The binder covered a mostly helical surface of a helix-turn-helix transcriptional regulator from Psychrobacter, where a short loop and the neighbouring helices present aromatic, aliphatic and charged side chains. The binder was a 124-residue nanobody, with the binding loops CDR1, CDR2 and CDR3. All structures and effects described here were computed, and none rests on a binding measurement.

Target sequence: MSNSSSIQSVHLKRIEHYVYLHLENPALTPAMVAAACHISVRYLHKLFAELPYSFSEWVKELRLKQANHILKTKSYVTIDEVAHRVGYGDQGYFSRIYKQHFGYTPRDTPSTSTSTSTSTSTR

Starting nanobody: QVQLQESGGGLVQAGGSLRLSCAASGRTFSILFVGWFRQAPGKEREFVAAIRWSDGKTYDADSVKGRFAISRDNAKNTVYLQMNSLKPEDTAVYYCAAKLGIQTLRSASNYDYWGQGTQVTVSS

Modelled complex:
């Protein structure tokens, strides 16, 4: 009983590992993760009830952050490729939630390129 | 893979203010939260505040609510802790820490990278 937080930590580490490995899978669900981690869906939701993220919020956060990183660092990727790499099958939906999250579209993502950029921000 | 550097500590009279800074570098895109903890002599590290890296949502310990404010400068990868109405009991070493996992916010053991700390001393 006194070890419940360390047991929860072990389960959360397993959940994290599984989600990172399968982030590209658009069918990634609480049920899939719970089955892979040998826990009930109910227990998975119980774990997340104590966290600052729901499962769906967390997966969305991971996907959008990875997409943002790809778009900032790679020159020759299409928006559709990025969407699929992070688990979204619909570029339109991806672009909408990306803009909602970052305040700019995938196409308008600020580059990490250096010095000679002449971009002028009026926002 | 994430480096954190605190600054802004010092000596201040009770009722005064200080602003601490935490500069993050390295693989900062992997950070979910940055938190501030403090440790007074003979005590365990105590949660002070945290901020969600992506959208700036903040979380405060009850002991500092209304007096301390955590914020982030999006352009600089820097997190701030504005400390107002300081009391002698706020005297401690203040640490910033980065959390890459989804564990709860208030336990120091859930944070993956730590700064070296900055001393804050509040005289009466």
């Amino acid at each position: 009983m006194s070890n419940s937080s360390s047991i929860q930590s072990v389960h959360l580490k397993r959940i994290e590992h599984y989600v990172y490995l399968h982030l590209e899978n658009p069918a990634l669900t609480p049920a899939m993760v719970a089955a892979a981690c040998h826990i009930s869906v109910r227990y998975l939701h119980k774990l997340f009830a104590e966290l600052p993220y729901s499962f769906s919020e967390w997966v969305k956060e991971l996907r959008l952050k990875q997409a943002n990183h790809i778009l900032k660092t790679k020159s020759y990727v299409t928006i559709d490729e990025v969407a699929h790499r992070v688990g979204y099958g619909d570029q339109g939906y991806f672009s909408r939630i990306y803009k909602q999250h970052f305040g700019y579209t995938p196409r308008d993502t600020p580059s990490t390129s250096t010095s000679t950029s002449t971009s002028t921000s009026t926002r | 893979q994430v480096q954190l550097q605190e600054s802004g500590g010092g000596l201040v009279q009770a009722g005064g203010s200080l602003r601490l800074s935490c500069a993050a570098s390295g693989r900062t895109f992997s950070i979910l939260f940055v938190g501030w903890f403090r440790q007074a002599p003979g005590k365990e590290r105590e949660f002070v505040a945290a901020i969600r890296w992506s959208d700036g949502k903040t979380y405060d310990a009850d002991s500092v609510k209304g007096r301390f404010a955590i914020s982030r400068d999006n352009a600089k990868n820097t997190v701030y802790l504005q400390m107002n109405s300081l009391k002698p009991e706020d005297t401690a070493v203040y640490y910033c820490a980065a959390k890459l996992g989804i564990q709860t916010l208030r336990s120091a053991s859930n944070y993956d990278y730590w700064g070296q700390g900055t001393q804050v001393t509040v005289s009466s």

Residues are numbered sequentially along each chain, not by an antibody scheme. Every replacement was made in the binder, on the best design so far.

The first design carried L32F in CDR1, where the leucine only grazed target Y53, W58, E61 and K65. The prediction was a better binder. F32 packed against all of these residues and also reached target L62, probably because the larger, flat ring filled space that leucine had left open. L32F was carried forward.

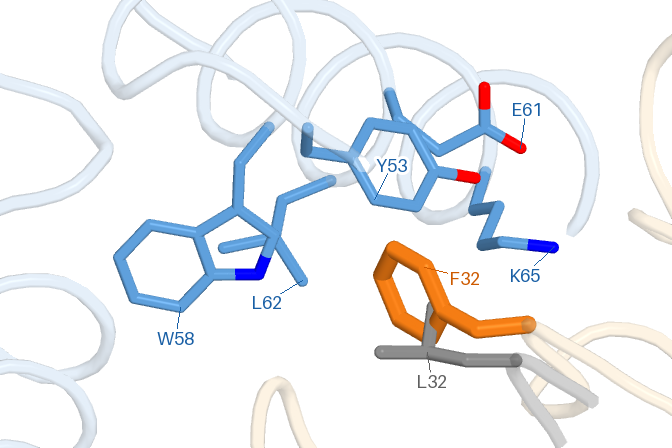
L32F is shown with target Y53, W58, E61, L62 and K65, with the old side chain in gray, the new one in orange and target residues in blue. Only one of the repeated predictions is pictured each time, with dashes for its possible hydrogen bonds; the discussion ignores those that don't recur across predictions.

The next design combined F32L, S54Y and T104W. Binder F32 held the packing just described, S54 in CDR2 hydrogen-bonded to target E61, and T104 in CDR3 lay at the edge of target E50 and L51. The model estimated that these replacements greatly diminished binding, and it found no reliable pose. Returning to leucine presumably undid the earlier gain, and the bulky new aromatics may have crowded the interface.

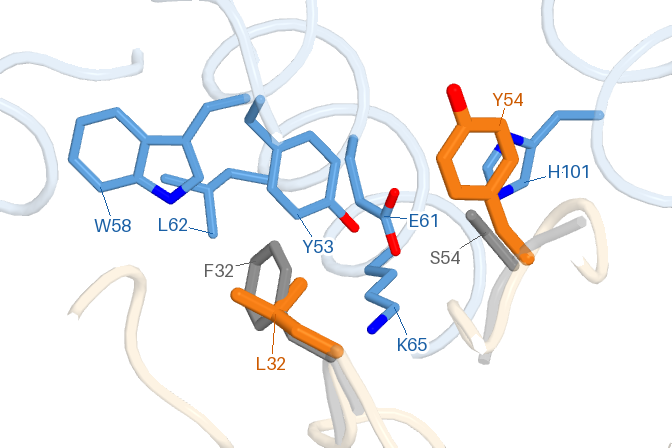
F32L and S54Y are shown with target Y53, W58, E61, L62, K65 and H101.

T104N was then tested alone, replacing the threonine that brushed target E50 and L51. The predicted hold on the target became much looser. N104 only skimmed L51, while binder Y59 lost its packing on target P52 and binder I102 lost its packing on target L12. Such indirect losses suggested that threonine helped to position CDR3 despite making little contact itself.

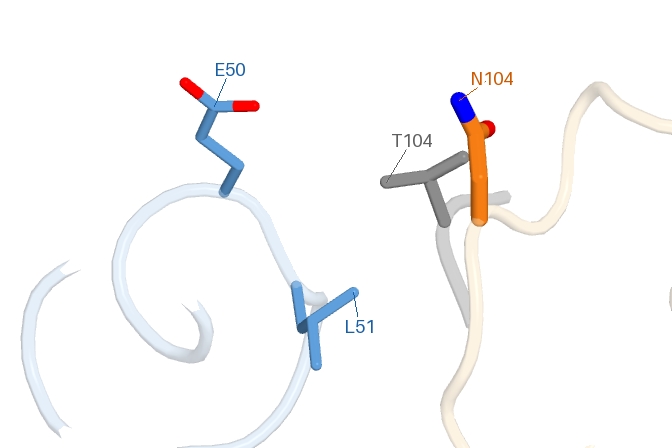
T104N is shown with target E50 and L51.

L105P replaced a CDR3 leucine that rested on target P52. The computed verdict was far worse. The proline still packed on P52, so the contacts did not explain the loss. Proline restricts the backbone and lacks an amide hydrogen, which may have disturbed the loop.

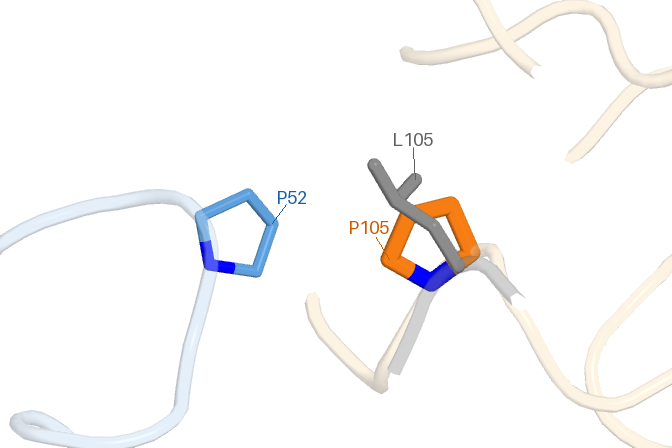
L105P is shown with target P52.

F33I, K99L and G101S were introduced together. Binder F33 packed on target P52 and Y53, K99 had no persistent contact, and G101 grazed target E16. According to the model, the combination likely enhanced binding. The new residues made much the same contacts as the old, but their neighbours shifted. Binder F32 gained a backbone hydrogen bond to target Y53, and binder R52 formed a salt bridge with target E57. Meanwhile, binder Y59 stopped packing on target P52, and binder Q103 lost its hold on the target S9 backbone and on L12. The loops may have settled into a better fit, although no single replacement could be credited. All three were carried forward.

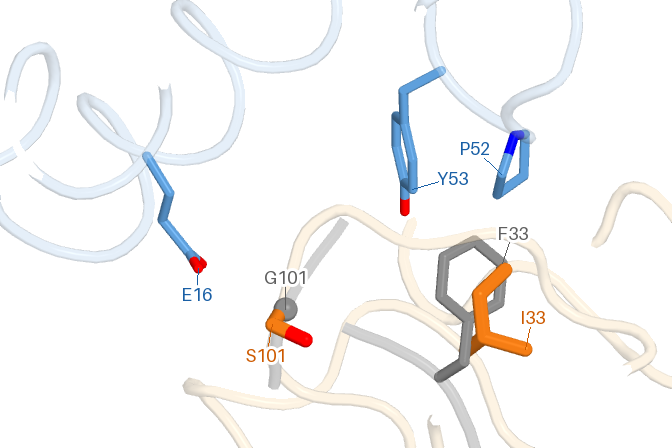
F33I and G101S are shown with target E16, P52 and Y53.

Another design carried R27Q, I102R and Q103Y. Binder R27 brushed target H69, I102 packed on target E16, F48, L51 and W58, and Q103 lay loosely against target S9, L12, K13, L51 and P52. Predicted binding was much weaker than that of the best design so far, and no dependable pose emerged. A charged arginine in the largely hydrophobic site of I102 was a plausible cause, though it was not tested alone.

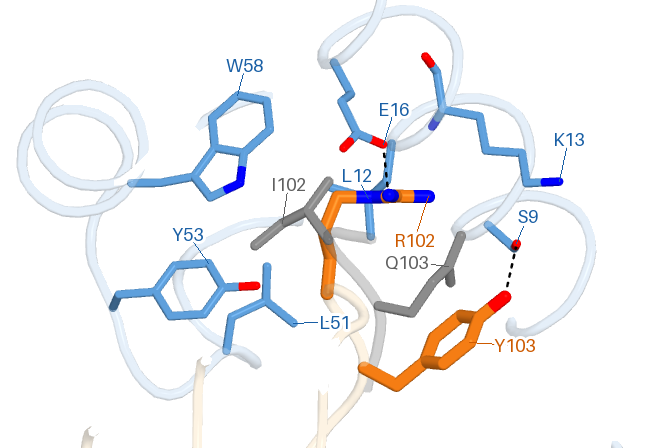
I102R and Q103Y are shown with target S9, L12, K13, E16, L51, Y53 and W58.

F32A, I102T and Q103E altered the binder ring lying on target Y53, W58, E61, L62 and K65, the isoleucine against target F48, L51 and W58, and the lightly engaged glutamine beside it. The result was a far worse predicted binder, without a credible pose. Alanine and threonine both removed nonpolar surface from well-packed positions, and the glutamate may have been repelled by target E16.

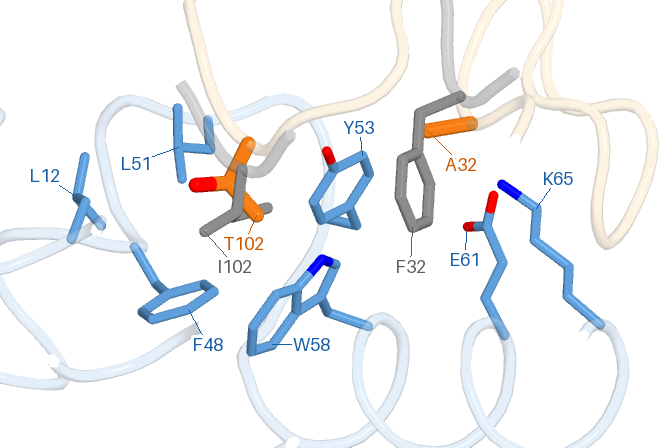
I102T and F32A are shown with target L12, F48, L51, Y53, W58, E61 and K65.

F29N, I31W and F32N all fell in CDR1. Binder F29 and I31 made backbone hydrogen bonds to target K65, F29 also packed on target H69, and F32 covered the patch around target Y53 and W58. The model estimated a large loss of binding and could not place the nanobody with confidence. Asparagine was probably a poor substitute for the ring at position 32, and the combined changes may have displaced the backbone that met K65.

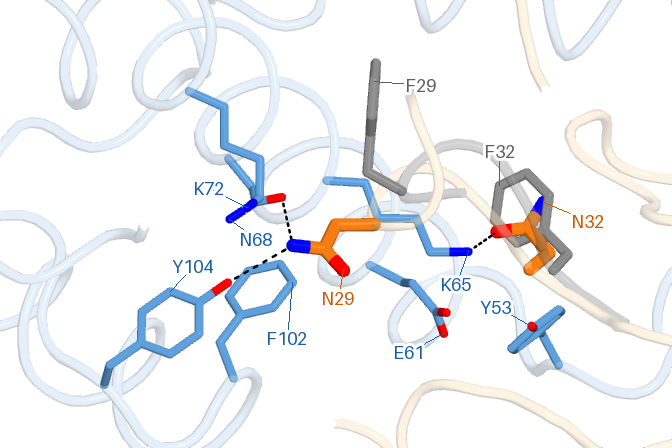
F32N and F29N are shown with target Y53, E61, K65, N68, K72, F102 and Y104.

R52W, I102R and T104I were tested next. Binder R52 hydrogen-bonded to the target P52 backbone, packed on Y53 and paired with E57. Binder I102 occupied its hydrophobic site, and T104 by now packed on target E50. The modelled hold was much looser, and the pose was uncertain. Tryptophan could not have kept the salt bridge, and arginine again put a charge at position 102, so either may have contributed.

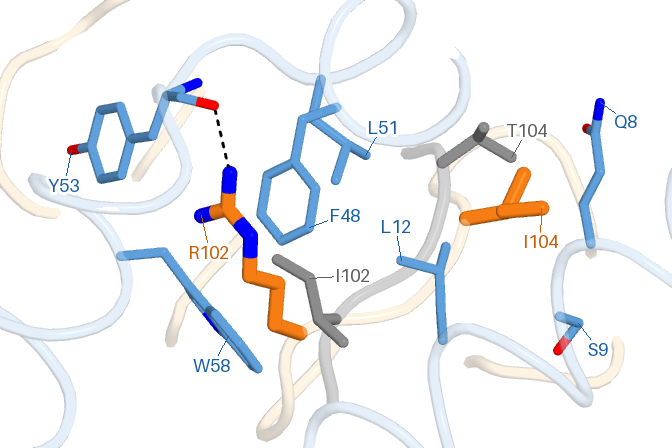
I102R and T104I are shown with target Q8, S9, L12, F48, L51, Y53 and W58.

A further design combined F29L, S30N and Q103R. Binder F29 bonded through its backbone to target K65 and packed on H69, S30 grazed K65, and Q103 made only light contacts around target L12 and K13. The computed call was better. L29 kept the backbone bond and packed on K65, which binder F32 no longer did, while N30 remained peripheral. R103 packed on target L12 and formed a salt bridge with E16. Binder Y59 also gained a hydrogen bond to the target P52 backbone, and binder I102 regained a backbone bond to target E16. Arginine's long stem and positive tip appeared to suit a leucine beside a glutamate, but its contribution was not isolated. All three replacements were carried forward.

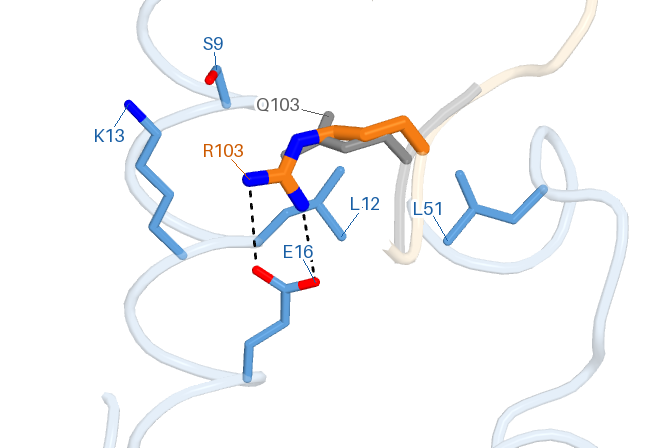
Q103R is shown with target S9, L12, K13, E16 and L51.

L29F, F32P and I102L changed the binder leucine on target K65, the ring on target Y53, W58, E61 and L62, and the isoleucine on target E16, F48, L51, Y53 and W58. The model indicated that they likely diminished binding by a wide margin. L102 kept most of the isoleucine's contacts, but F29 had no lasting contact and P32 merely skimmed target Y53, E61 and K65. Binder I31 and S54 lost their hydrogen bonds to target K65 and Y53, respectively, and binder R103 moved from target L12 to the like-charged K13. The pattern pointed mainly to disruption of CDR1.

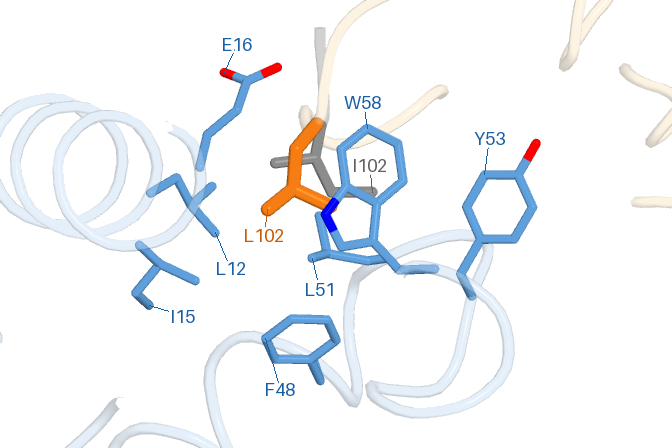
I102L is shown with target L12, I15, E16, F48, L51, Y53 and W58.

R52I, S54K and Y59F all lay in CDR2. Binder R52 and Y59 hydrogen-bonded to the target P52 backbone, R52 paired with target E57, and S54 bonded to target Y53 and packed on H101. This variant's predicted binding was far weaker than that of the best design so far, with no trustworthy pose. Each replacement removed a hydrogen-bonding group in use, which probably dismantled the polar network along the target loop.

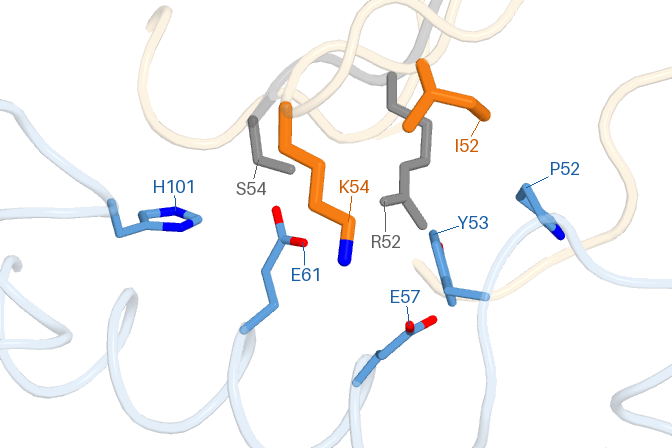
R52I and S54K are shown with target P52, Y53, E57, E61 and H101.

L29F, I31F and Y59A replaced the binder residues whose backbones bonded to target K65, along with the tyrosine bonded to target P52. The prediction was a much worse binder. F31 retained its backbone bond, but F29 only brushed target K65 and H69, and A59 made no stable contact. Since earlier designs had accommodated F29, the loss may have depended on its new neighbours or on removal of the tyrosine.

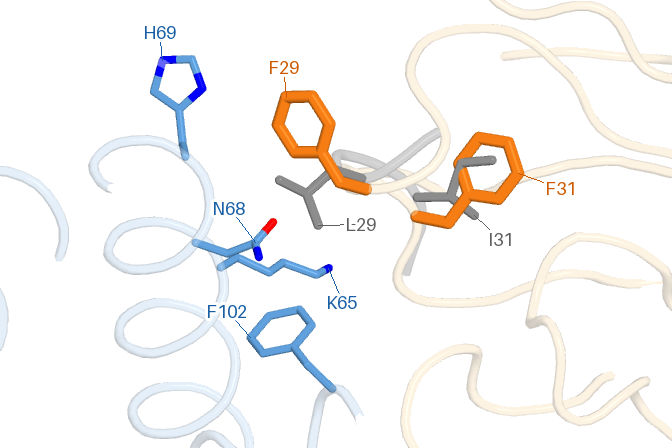
L29F and I31F are shown with target K65, N68, H69 and F102.

N30E, I33S and I102Y were also combined. Binder N30 grazed target K65, I33 packed on target P52 and Y53, and I102 sat among target F48, L51, Y53 and W58. The model estimated sharply diminished binding and gave no convincing pose. Serine probably left the target loop poorly covered, and tyrosine may have been too large for the isoleucine's site.

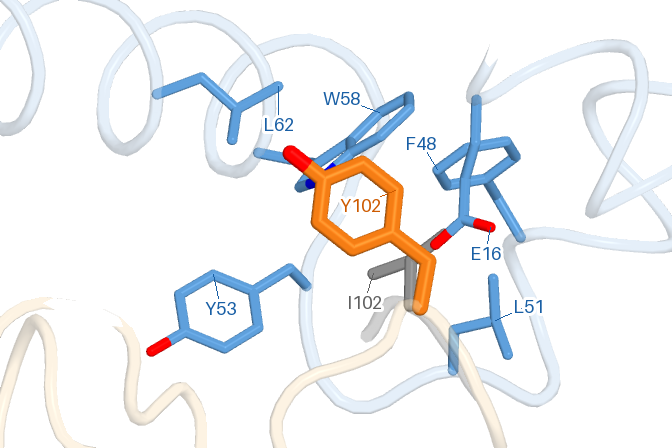
I102Y is shown, laid onto the earlier design's pose, with target E16, F48, L51, Y53, W58 and L62.

L105F alone exchanged the binder leucine on target P52 for an aromatic residue. The predicted hold was looser. F105 still packed on P52, but binder Y59 lost its hydrogen bond to that residue's backbone. Together with L105P, this suggested that touching P52 was not enough and that leucine's shape fitted the space better.

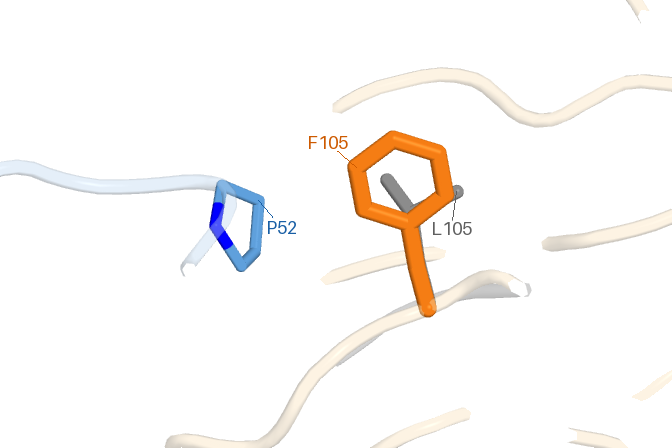
L105F is shown with target P52.

The best design overall carried F29L, S30N, L32F, F33I, K99L, G101S and Q103R. It was predicted to bind far better than the starting nanobody, and its interface was modelled with confidence.

Final sequence: QVQLQESGGGLVQAGGSLRLSCAASGRTLNIFIVGWFRQAPGKEREFVAAIRWSDGKTYDADSVKGRFAISRDNAKNTVYLQMNSLKPEDTAVYYCAALLSIRTLRSASNYDYWGQGTQVTVSS

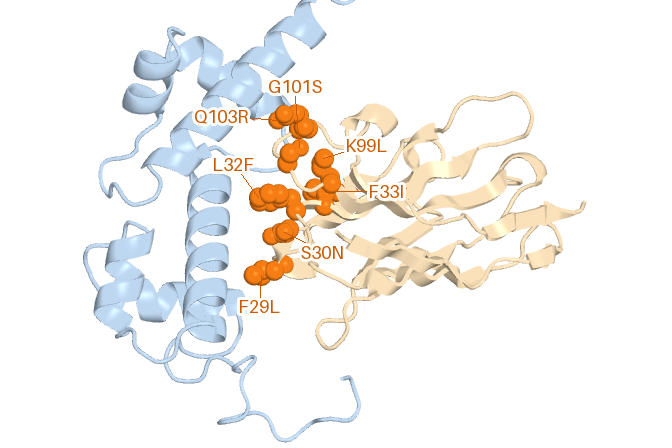
The whole final complex is shown with the target in pale blue, the binder in pale orange and the side chains that differ from the start as orange spheres.

The predictions favored a hydrophobic centre with polar contacts around it. At the centre were a phenylalanine at binder position 32, against target Y53, W58, E61 and L62, and a medium-sized aliphatic residue at 102, against target F48, L51 and W58. Binder I33 and L105 covered target P52. Around these, the favored design paired binder R52 with target E57 and binder R103 with target E16, bonded binder S54 and Y59 to the target loop, and presented the backbone of binder L29 and I31 to target K65.

The clearest changes to avoid, each tested alone, were asparagine in place of binder T104 and proline or phenylalanine in place of L105. The predictions also disfavored designs with small or polar residues at binder position 32, charged, polar or aromatic residues at 102, or the CDR2 hydrogen-bonding groups removed, although those replacements were seen only in combination with others.